# Minibinder design against an Erysipelotrichia nucleotide kinase

The target is a nucleotide kinase from Erysipelotrichia.

Target sequence: MVKIITGKVNAGKTTTLLKTYRLDRKGDGFAAIKKMNGNEVYGYNMFHLSNDNIIPWMVHQKYFLRDFTKTGKFGPFYLNLDLLAMLESIIDELIAQRISPIYLDEVGVLEINGGGYHNILKKLLSSGLDLVITVRDDLVKPVASHFDIKDYELVQVQGEE

Starting binder sequence: MSALDEAIEAAAQALFQLGIDVDDGEGEEIDPDEPLPPSVKPPRDEAGIFAPIQMSLLREPDGDVIAYVLMSRDGKRRLFKIRFRRRR

This is the structural model for those sequences.
């Protein structure tokens, strides 16, 4: 079963995903934690739900100083491709162990274009495991269409003001 | 700003974004090769990840949080242990 937590930017999708994980006490996955520099977005860190590890995922090009050995790019952000490889390996192990549900935060344009969680999500959709993903409200239909997700539960979250 | 202060700020912001209620943190730099508690998966560069700041959290039963912050810059690793007290 696929659950999609949706809402506008900053509507509380990540908070809702984290609350769902904490209440369910099952599964594993990854949340995207915004890092700020004052009032500007510095980047995003990846939070691993089961072990509380926090590793830089994206750094805004304004602040990037060759921070990552293998580097991708998405819009104004440089991406940590070594982290992505590690996440793919973790997901392979979670599938082998039948750990469910799997939580993926911030599925959107990057994944529709074949980056980020794209390969991970295709594997998970073929695995029979339950999924909880967050998707911006205007991207729910494009994401569902791209990944051929025909049945999903939609959870709409409201903005936090 | 010192490296310790930077580590404290980075950990505090992460805890805030995770919705974990704590007071200001205080800590110290420790030997990057020091053995960590068995439940802590240390921030690592062994998985081929090169990143300037990584951290792992240890949540204690009383609600306090210890952040182990690894800073990796110019080929040098510095490890910080920062305790955040649960907000009362």
């Amino acid at each position: 079963m696929v659950k999609i937590i949706t809402g506008k930017v900053n509507a509380g999708k990540t908070t809702t995903l984290l609350k769902t994980y904490r209440l369910d006490r099952k599964g594993d996955g990854f949340a995207a934690i915004k890092k700020m520099n004052g009032n500007e977005v510095y980047g995003y860190n990846m939070f691993h739900l089961s072990n509380d590890n926090i590793i830089p995922w994206m750094v805004h090009q304004k602040y990037f100083l060759r921070d990552f050995t293998k580097t991708g790019k998405f819009g104004p952000f440089y991406l940590n491709l070594d982290l992505l490889a590690m996440l793919e390996s973790i997901i392979d192990e979670l599938i082998a162990q039948r750990i469910s549900p799997i939580y993926l935060d911030e599925v959107g344009v990057l994944e529709i274009n074949g980056g980020g969680y794209h390969n991970i999500l295709k594997k998970l959709l073929s695995s029979g495991l339950d999924l909880v993903i967050t998707v911006r409200d205007d991207l729910v239909k494009p994401v569902a269409s791209h990944f051929d997700i025909k049945d999903y539960e939609l959870v709409q979250v409201q903005g936090e003001e | 700003m010192s490296a310790l202060d930077e580590a404290i700020e980075a950990a505090a912001q992460a805890l805030f974004q995770l919705g974990i209620d704590v007071d200001d943190g205080e800590g110290e730099e420790i030997d990057p090769d020091e053995p960590l508690p068995p439940s802590v998966k240390p921030p690592r560069d062994e998985a081929g990840i090169f990143a300037p700041i990584q951290m792992s959290l240890l949540r204690e039963p009383d609600g306090d949080v210890i952040a182990y912050v690894l800073m990796s810059r110019d080929g040098k690793r510095r490890l910080f242990k920062i305790r955040f007290r649960r907000r009362r």

All structures and binding outcomes here are computed, and none has been tested experimentally.

Trial 1. The binder's alanine 10, in helix 1, changes to glutamate, and arginine 59, in strand 2, to lysine. Ala10 has no stable target contact, and Arg59 sits near the like charge of target Arg22. Benchmarked against the starting design, the variant ranks higher for predicted binding and becomes the current lead. Glu10 rests against target Lys35 and forms a salt bridge with it, while Lys59, still near Arg22, pairs with target Asp52. Either charge pair could explain the gain.

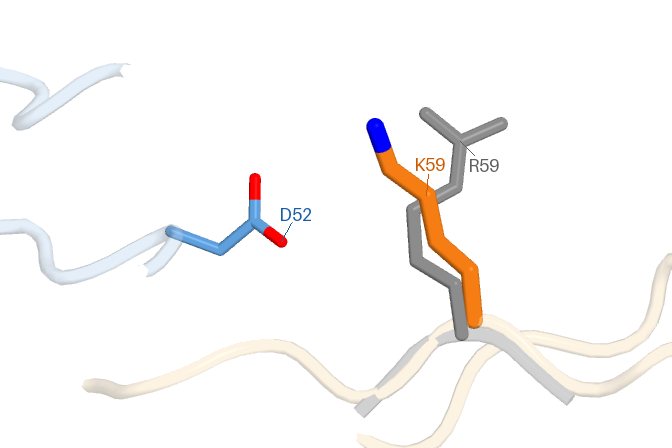
Arginine 59 to lysine beside target Asp52, with the old side chain in gray, the new one in orange and the target in blue. Throughout, dashed lines are the polar contacts of just the one model drawn; the description keeps to bonds found in a majority of the models.

Trial 2. Glutamine 13 changes to tyrosine in helix 1, where it lies against target Lys35 and hydrogen-bonds to the backbone of target Met36. Once tyrosine is in the sequence, affinity is expected to be much lower, so Gln13 stays. Tyr13 keeps both interactions, but binder Glu10 no longer packs against Lys35. The bulky ring may disturb this neighboring pair, though so small a change hardly explains the size of the loss.

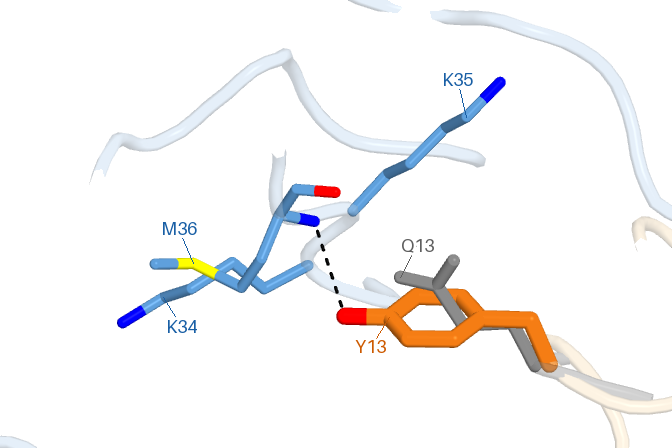
Glutamine 13 to tyrosine, with target Lys34, Lys35 and Met36.

Trial 3. In a binder loop, phenylalanine 50, which only grazes target Asp67, changes to leucine. The takeaway for this edit is that predicted binding improves, and Leu50 joins the current lead. It lies against target Ile55 and hydrogen-bonds through its backbone to target Asn80, while binder Gln17 gains contact with target Lys34. The smaller hydrophobic side chain probably lets the loop settle more closely onto the target.

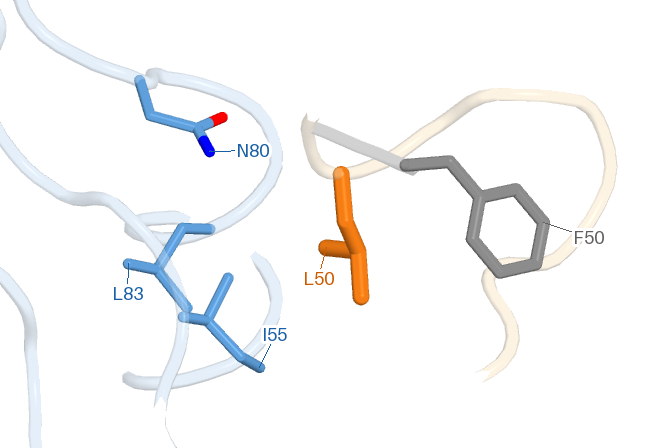
Phenylalanine 50 to leucine, with target Ile55, Asn80 and Leu83.

Trial 4. Glycine 48 changes to lysine and alanine 51 to glycine in that loop, and arginine 83 to proline in strand 4. Gly48 brushes target Thr69, Ala51 rests on target Pro56, and Arg83 has no lasting contact. The variant's modeled binding roughly parallels that of the current lead, and the edits are not kept. Lys48 and Pro83 find no steady partner, Gly51 skims target Pro56 and Asp67, and binder Lys59 gains packing against target Asp52. These small changes may offset one another or simply matter little.

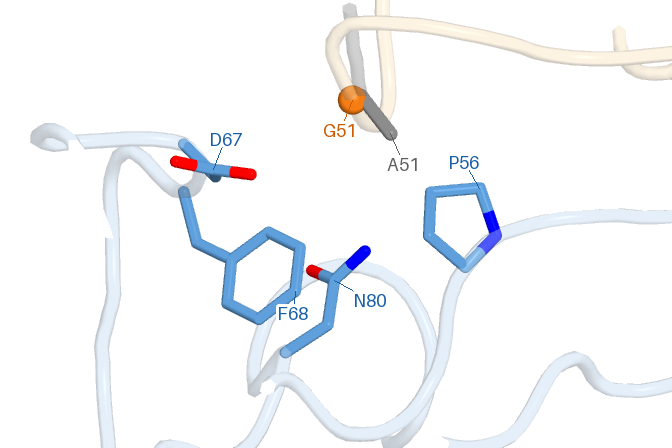
Alanine 51 to glycine, with target Pro56, Asp67, Phe68 and Asn80.

Trial 5. Glutamate 10 changes to leucine, leucine 18 to proline and lysine 59 to arginine. Glu10 and Lys59 form salt bridges with target Lys35 and Asp52, respectively. Binder Leu18, in helix 1, packs against target Ile33 and Phe47, and its backbone hydrogen-bonds to target Arg22. What these edits do to the binder is sharply lower its predicted affinity, and they are dropped. The variant cannot be placed reliably on the target, so its contacts are unknown. Proline may distort the helix and Leu10 cannot form a salt bridge, but no single edit can be blamed.

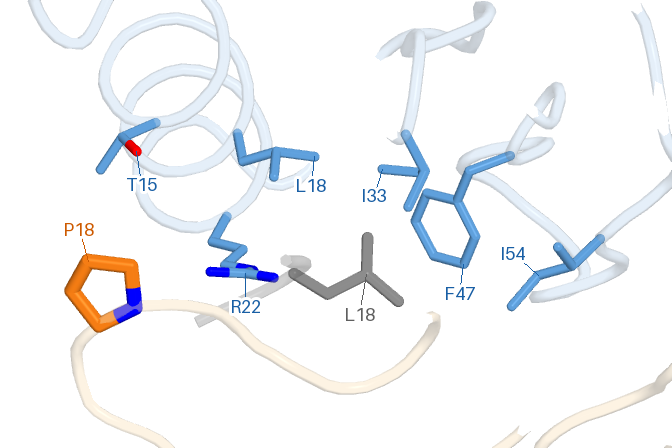
Leucine 18 to proline, with the variant laid onto the earlier design's pose near target Arg22, Ile33 and Phe47.

Trial 6. Glutamine 13, which touches target Lys35 and bonds to the backbone of target Met36, changes to leucine. Benchmarked against the current lead, this variant ranks lower for predicted binding and is set aside. Leu13 makes no stable contact, and binder Gln17 loses target Lys34. Leucine's side chain cannot hydrogen-bond, but tyrosine keeps that bond and still loses, so glutamine's slim shape probably matters along with its polarity.

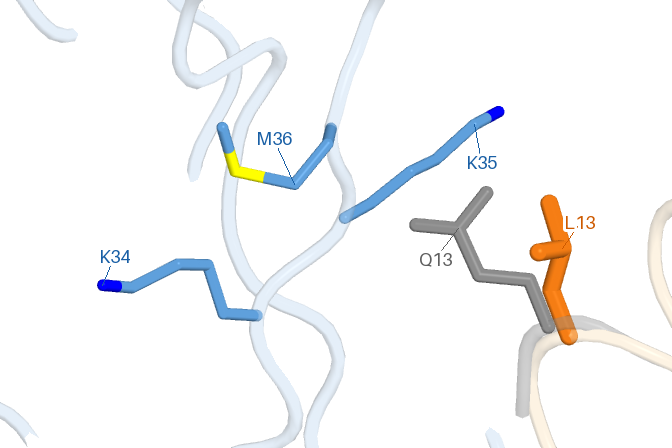
Glutamine 13 to leucine, with target Lys34, Lys35 and Met36.

Trial 7. In strand 2, serine 56 changes to glycine and leucine 57 to threonine. Ser56 hydrogen-bonds to target Asn53, while Leu57 pairs backbone to backbone with target Asp52 and leans on target Ile54. With both edits in the sequence, computed affinity is far lower, and the current lead stands. No trustworthy binding pose emerges. Flexible glycine may loosen the strand pairing, and threonine offers less hydrophobic surface, but their effects cannot be separated.

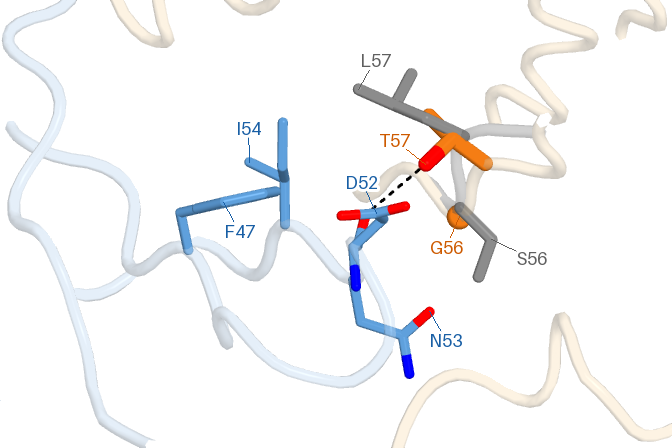
Serine 56 to glycine and leucine 57 to threonine, with target Phe47, Asp52, Asn53 and Ile54.

Trial 8. Proline 52 changes to glycine and lysine 59 to arginine in strand 2, and serine 72 to alanine in strand 3. Pro52 rests on target Asp67, Lys59 pairs with target Asp52 near target Arg22, and Ser72 has no steady contact. The takeaway is that modeled binding improves, and all three edits enter the current lead. Arg59 keeps the salt bridge, and neither Gly52 nor Ala72 engages the target steadily. The nearby loop gains contacts: binder Ala47 meets target Ile55 and bonds through its backbone to target Asn80, and binder Gly48 pairs with the backbone of target Thr69. Binder Gln17 loses target Lys34, and binder Ala51 loses target Pro56. Replacing a rigid proline may free the loop to reseat, although that edit is not tested alone.

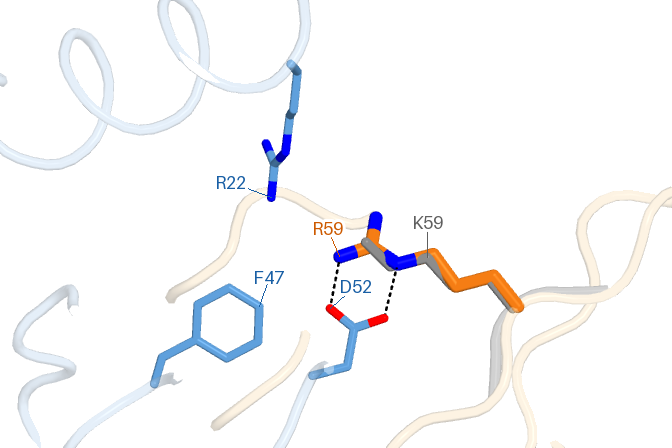
Lysine 59 to arginine, with target Arg22, Phe47 and Asp52.

Trial 9. Glutamate 10 changes to lysine, along with isoleucine 53 to methionine and leucine 57 to phenylalanine in strand 2. Glu10 pairs with target Lys35, Ile53 grazes target Pro56, and Leu57 lies against target Asp52 and Ile54. The variant's predicted binding underperforms the current lead by a wide margin, and it is discarded. Its placement is too uncertain to assign contacts. Lys10 could repel target Lys35 and Phe57 could crowd the paired strands, while a role for Met53 cannot be excluded.

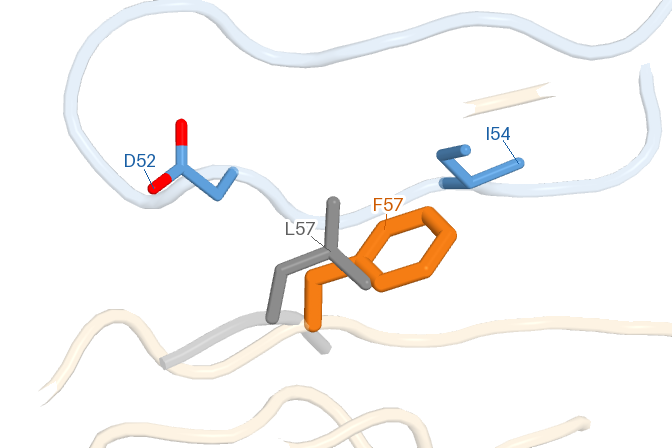
Leucine 57 to phenylalanine, with target Asp52 and Ile54.

Trial 10. Arginine 44, a loop residue lying against target Met86, changes to lysine. This edit leaves the binder's predicted affinity about unchanged, and Arg44 is retained. Lys44 has no stable contact and binder Lys41 leaves target Asn51, while binder Pro43 picks up target Ile55. The Met86 contact appears minor or easily compensated.

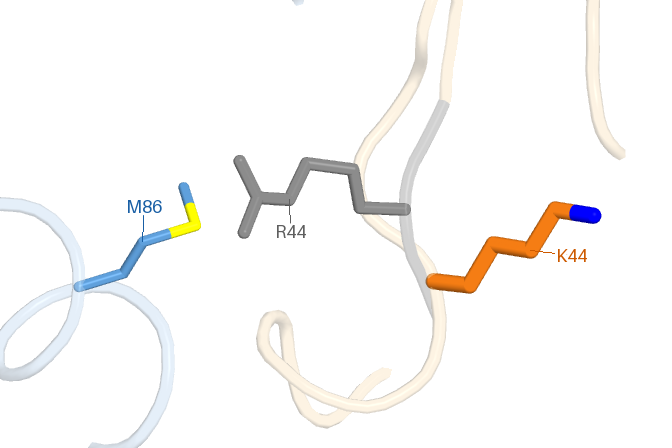
Arginine 44 to lysine, with target Met86.

Trial 11. In the binder's loops, isoleucine 20 changes to glutamine, lysine 41 to tyrosine and alanine 47 to asparagine. Ile20 brushes target Arg22, Lys41 rests on target Asn51, and Ala47 engages target Ile55 and Asn80. Benchmarked against the current lead, the variant ranks far lower for computed binding and is not kept. Gln20 still skims Arg22. Tyr41 hydrogen-bonds to target His48 and Asn53 and packs against Asn53 and Ile55, but Asn47 only grazes target Asp82, and binder Leu57 loses its packing against target Asp52. Disturbance of the loop and strand may outweigh the tyrosine's new contacts.

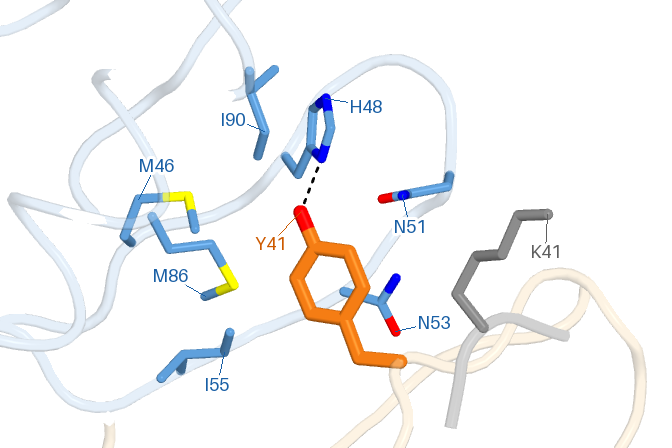
Lysine 41 to tyrosine, with the old binder laid onto the new pose near target His48, Asn51, Asn53 and Ile55.

Trial 12. Glutamate 46, a loop residue in faint contact with target Asp82, changes to isoleucine, and serine 56, bonded to target Asn53, to threonine. Once these are in the sequence, affinity is expected to be much lower, so neither carries forward. Thr56 keeps the hydrogen bond. Ile46 reaches target Ile55, while binder Ala47 loses that contact and binder Leu50 comes off target Thr69. Isoleucine may pull the loop out of position, or threonine's extra methyl may fit the strand poorly.

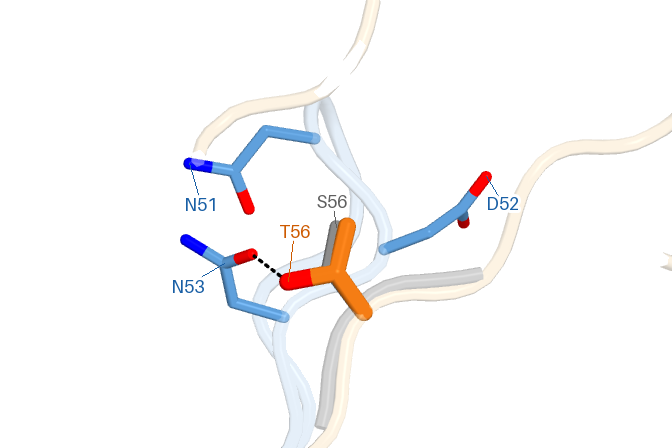
Serine 56 to threonine, with target Asn51, Asp52 and Asn53.

Trial 13. Glutamine 17 changes to glutamate in helix 1, and isoleucine 49 to asparagine and leucine 50 to alanine in the loop. Gln17 touches target Ile33, and Ile49 covers target Ile55, Pro56 and Phe68. Leu50 now lies along target Asp67, Phe68 and Thr69, with a backbone bond to Asp67. The takeaway is that predicted binding deteriorates, and the current lead stays. Glu17 keeps its contact, but Asn49 retains only Pro56 and Ala50 only the backbone bond. Binder Lys41 also loses target Asn51. Reduced hydrophobic packing is a likely cause, though the new charge may contribute.

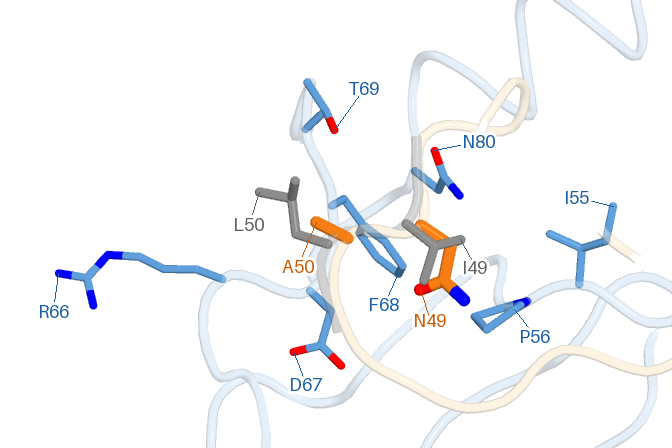
Isoleucine 49 to asparagine and leucine 50 to alanine, with target Ile55, Pro56, Asp67, Phe68 and Thr69.

Trial 14. Glutamine 54, which reaches from strand 2 to target Ile55, changes to asparagine. The variant's modeled binding underperforms the current lead, so Gln54 remains. Asn54 only skims target Ile54, Ile55 and Pro56. Binder Ile49 gains target Asp82, but binder Ala47 and Gly48 lose their hold on target Ile55, Asn80 and Thr69. Because the amide is preserved, glutamine's extra length probably supports both the packing and the neighboring loop.

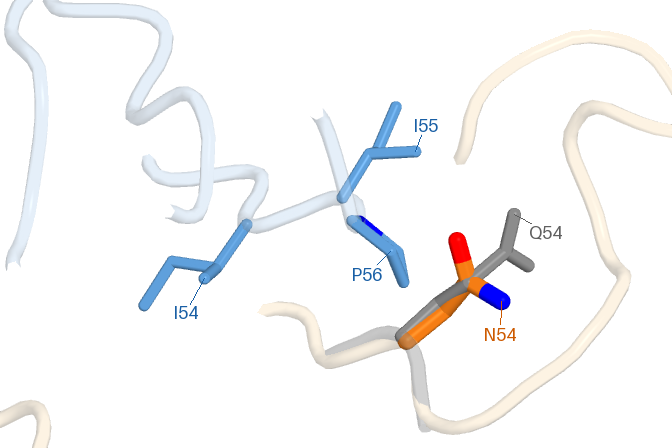
Glutamine 54 to asparagine, with target Ile54, Ile55 and Pro56.

Trial 15. Proline 43, a loop residue without a lasting target contact, changes to isoleucine. The edit keeps predicted affinity about where it is and is not adopted. Ile43 just reaches target Asn53, and binder Lys41 loses target Asn51. As in trial 10, this stretch seems to contribute little directly.

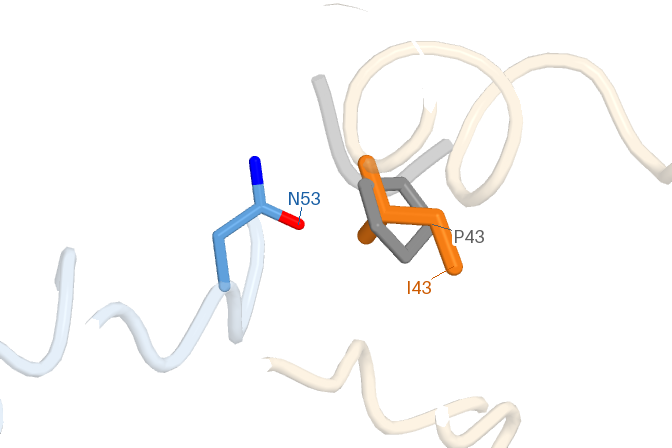
Proline 43 to isoleucine, with target Asn53.

Trial 16. Leucine 50, lying along target Asp67, Phe68 and Thr69, changes back to phenylalanine. Benchmarked against the current lead, the variant ranks lower for predicted binding, and Leu50 stays. Phe50 instead packs against target Ile55, Asn80, Asp82, Leu83 and Met86, and binder Ile49 gains Asp82. The backbone bonds from binder positions 47, 48 and 50 disappear, as does Ala47's packing against Ile55. The ring seems to win its own contacts at the expense of the loop's fit, consistent with the preference for leucine in trial 3.

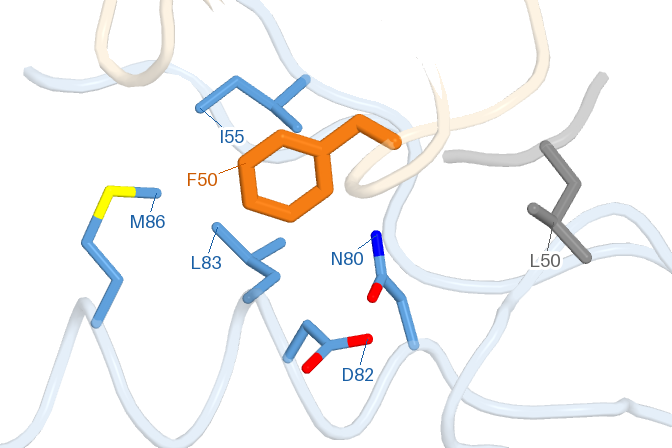
Leucine 50 to phenylalanine, with the old binder laid onto the new pose near target Ile55, Asn80, Asp82, Leu83 and Met86.

The best design overall comes from trial 8. It carries alanine 10 to glutamate, phenylalanine 50 to leucine, proline 52 to glycine and serine 72 to alanine, with position 59 back at arginine. It is predicted to bind far better than the starting design, and its interface is modeled with confidence.

Final binder sequence: MSALDEAIEEAAQALFQLGIDVDDGEGEEIDPDEPLPPSVKPPRDEAGILAGIQMSLLREPDGDVIAYVLMARDGKRRLFKIRFRRRR

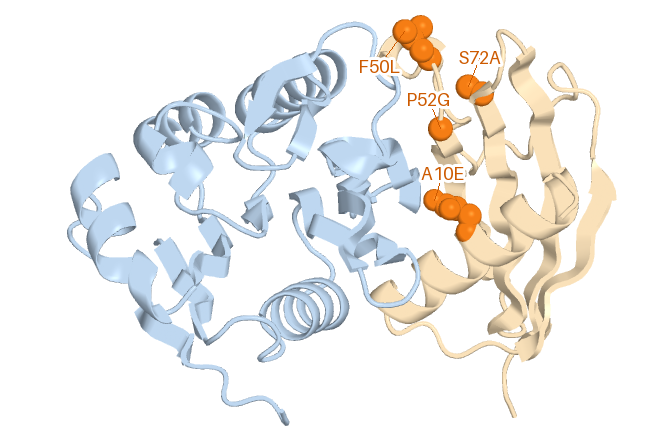
The final complex, with the target in pale blue, the binder in pale orange and side chains that differ from the start as orange spheres.

The predictions favor a binder that engages this target with a strand, a helix and a loop. In the strand, binder Met55 and Leu57 pair with the backbones of target Ile54 and Asp52 and lay hydrophobic side chains on Ile54. The favored strand also has a long amide at 54, a small hydrogen-bonding serine at 56, and a positive residue at 59 facing target Asp52.

In the helix, the predictions favor an acidic residue at binder position 10 opposite target Lys35, glutamine at 13 for the backbone of target Met36, and leucine at 18 against target Ile33 and Phe47. In the loop, they favor small residues at 47 and 48 and aliphatic ones at 49 and 50, followed by glycine at 52, an arrangement that allows backbone bonds to target Asp67, Thr69 and Asn80. Single edits support binder Gln13, Leu50 and Gln54, whereas the other preferences rest on grouped edits or modeled contacts.

Binder positions 43 and 44 tolerate the substitutions tried. The predictions argue against tyrosine or leucine at 13, phenylalanine at 50 and asparagine at 54. Less directly, they also disfavor a positive charge at 10, proline at 18, changes to Ser56 or Leu57, and bulky loop residues that gain contacts of their own while displacing those of their neighbors.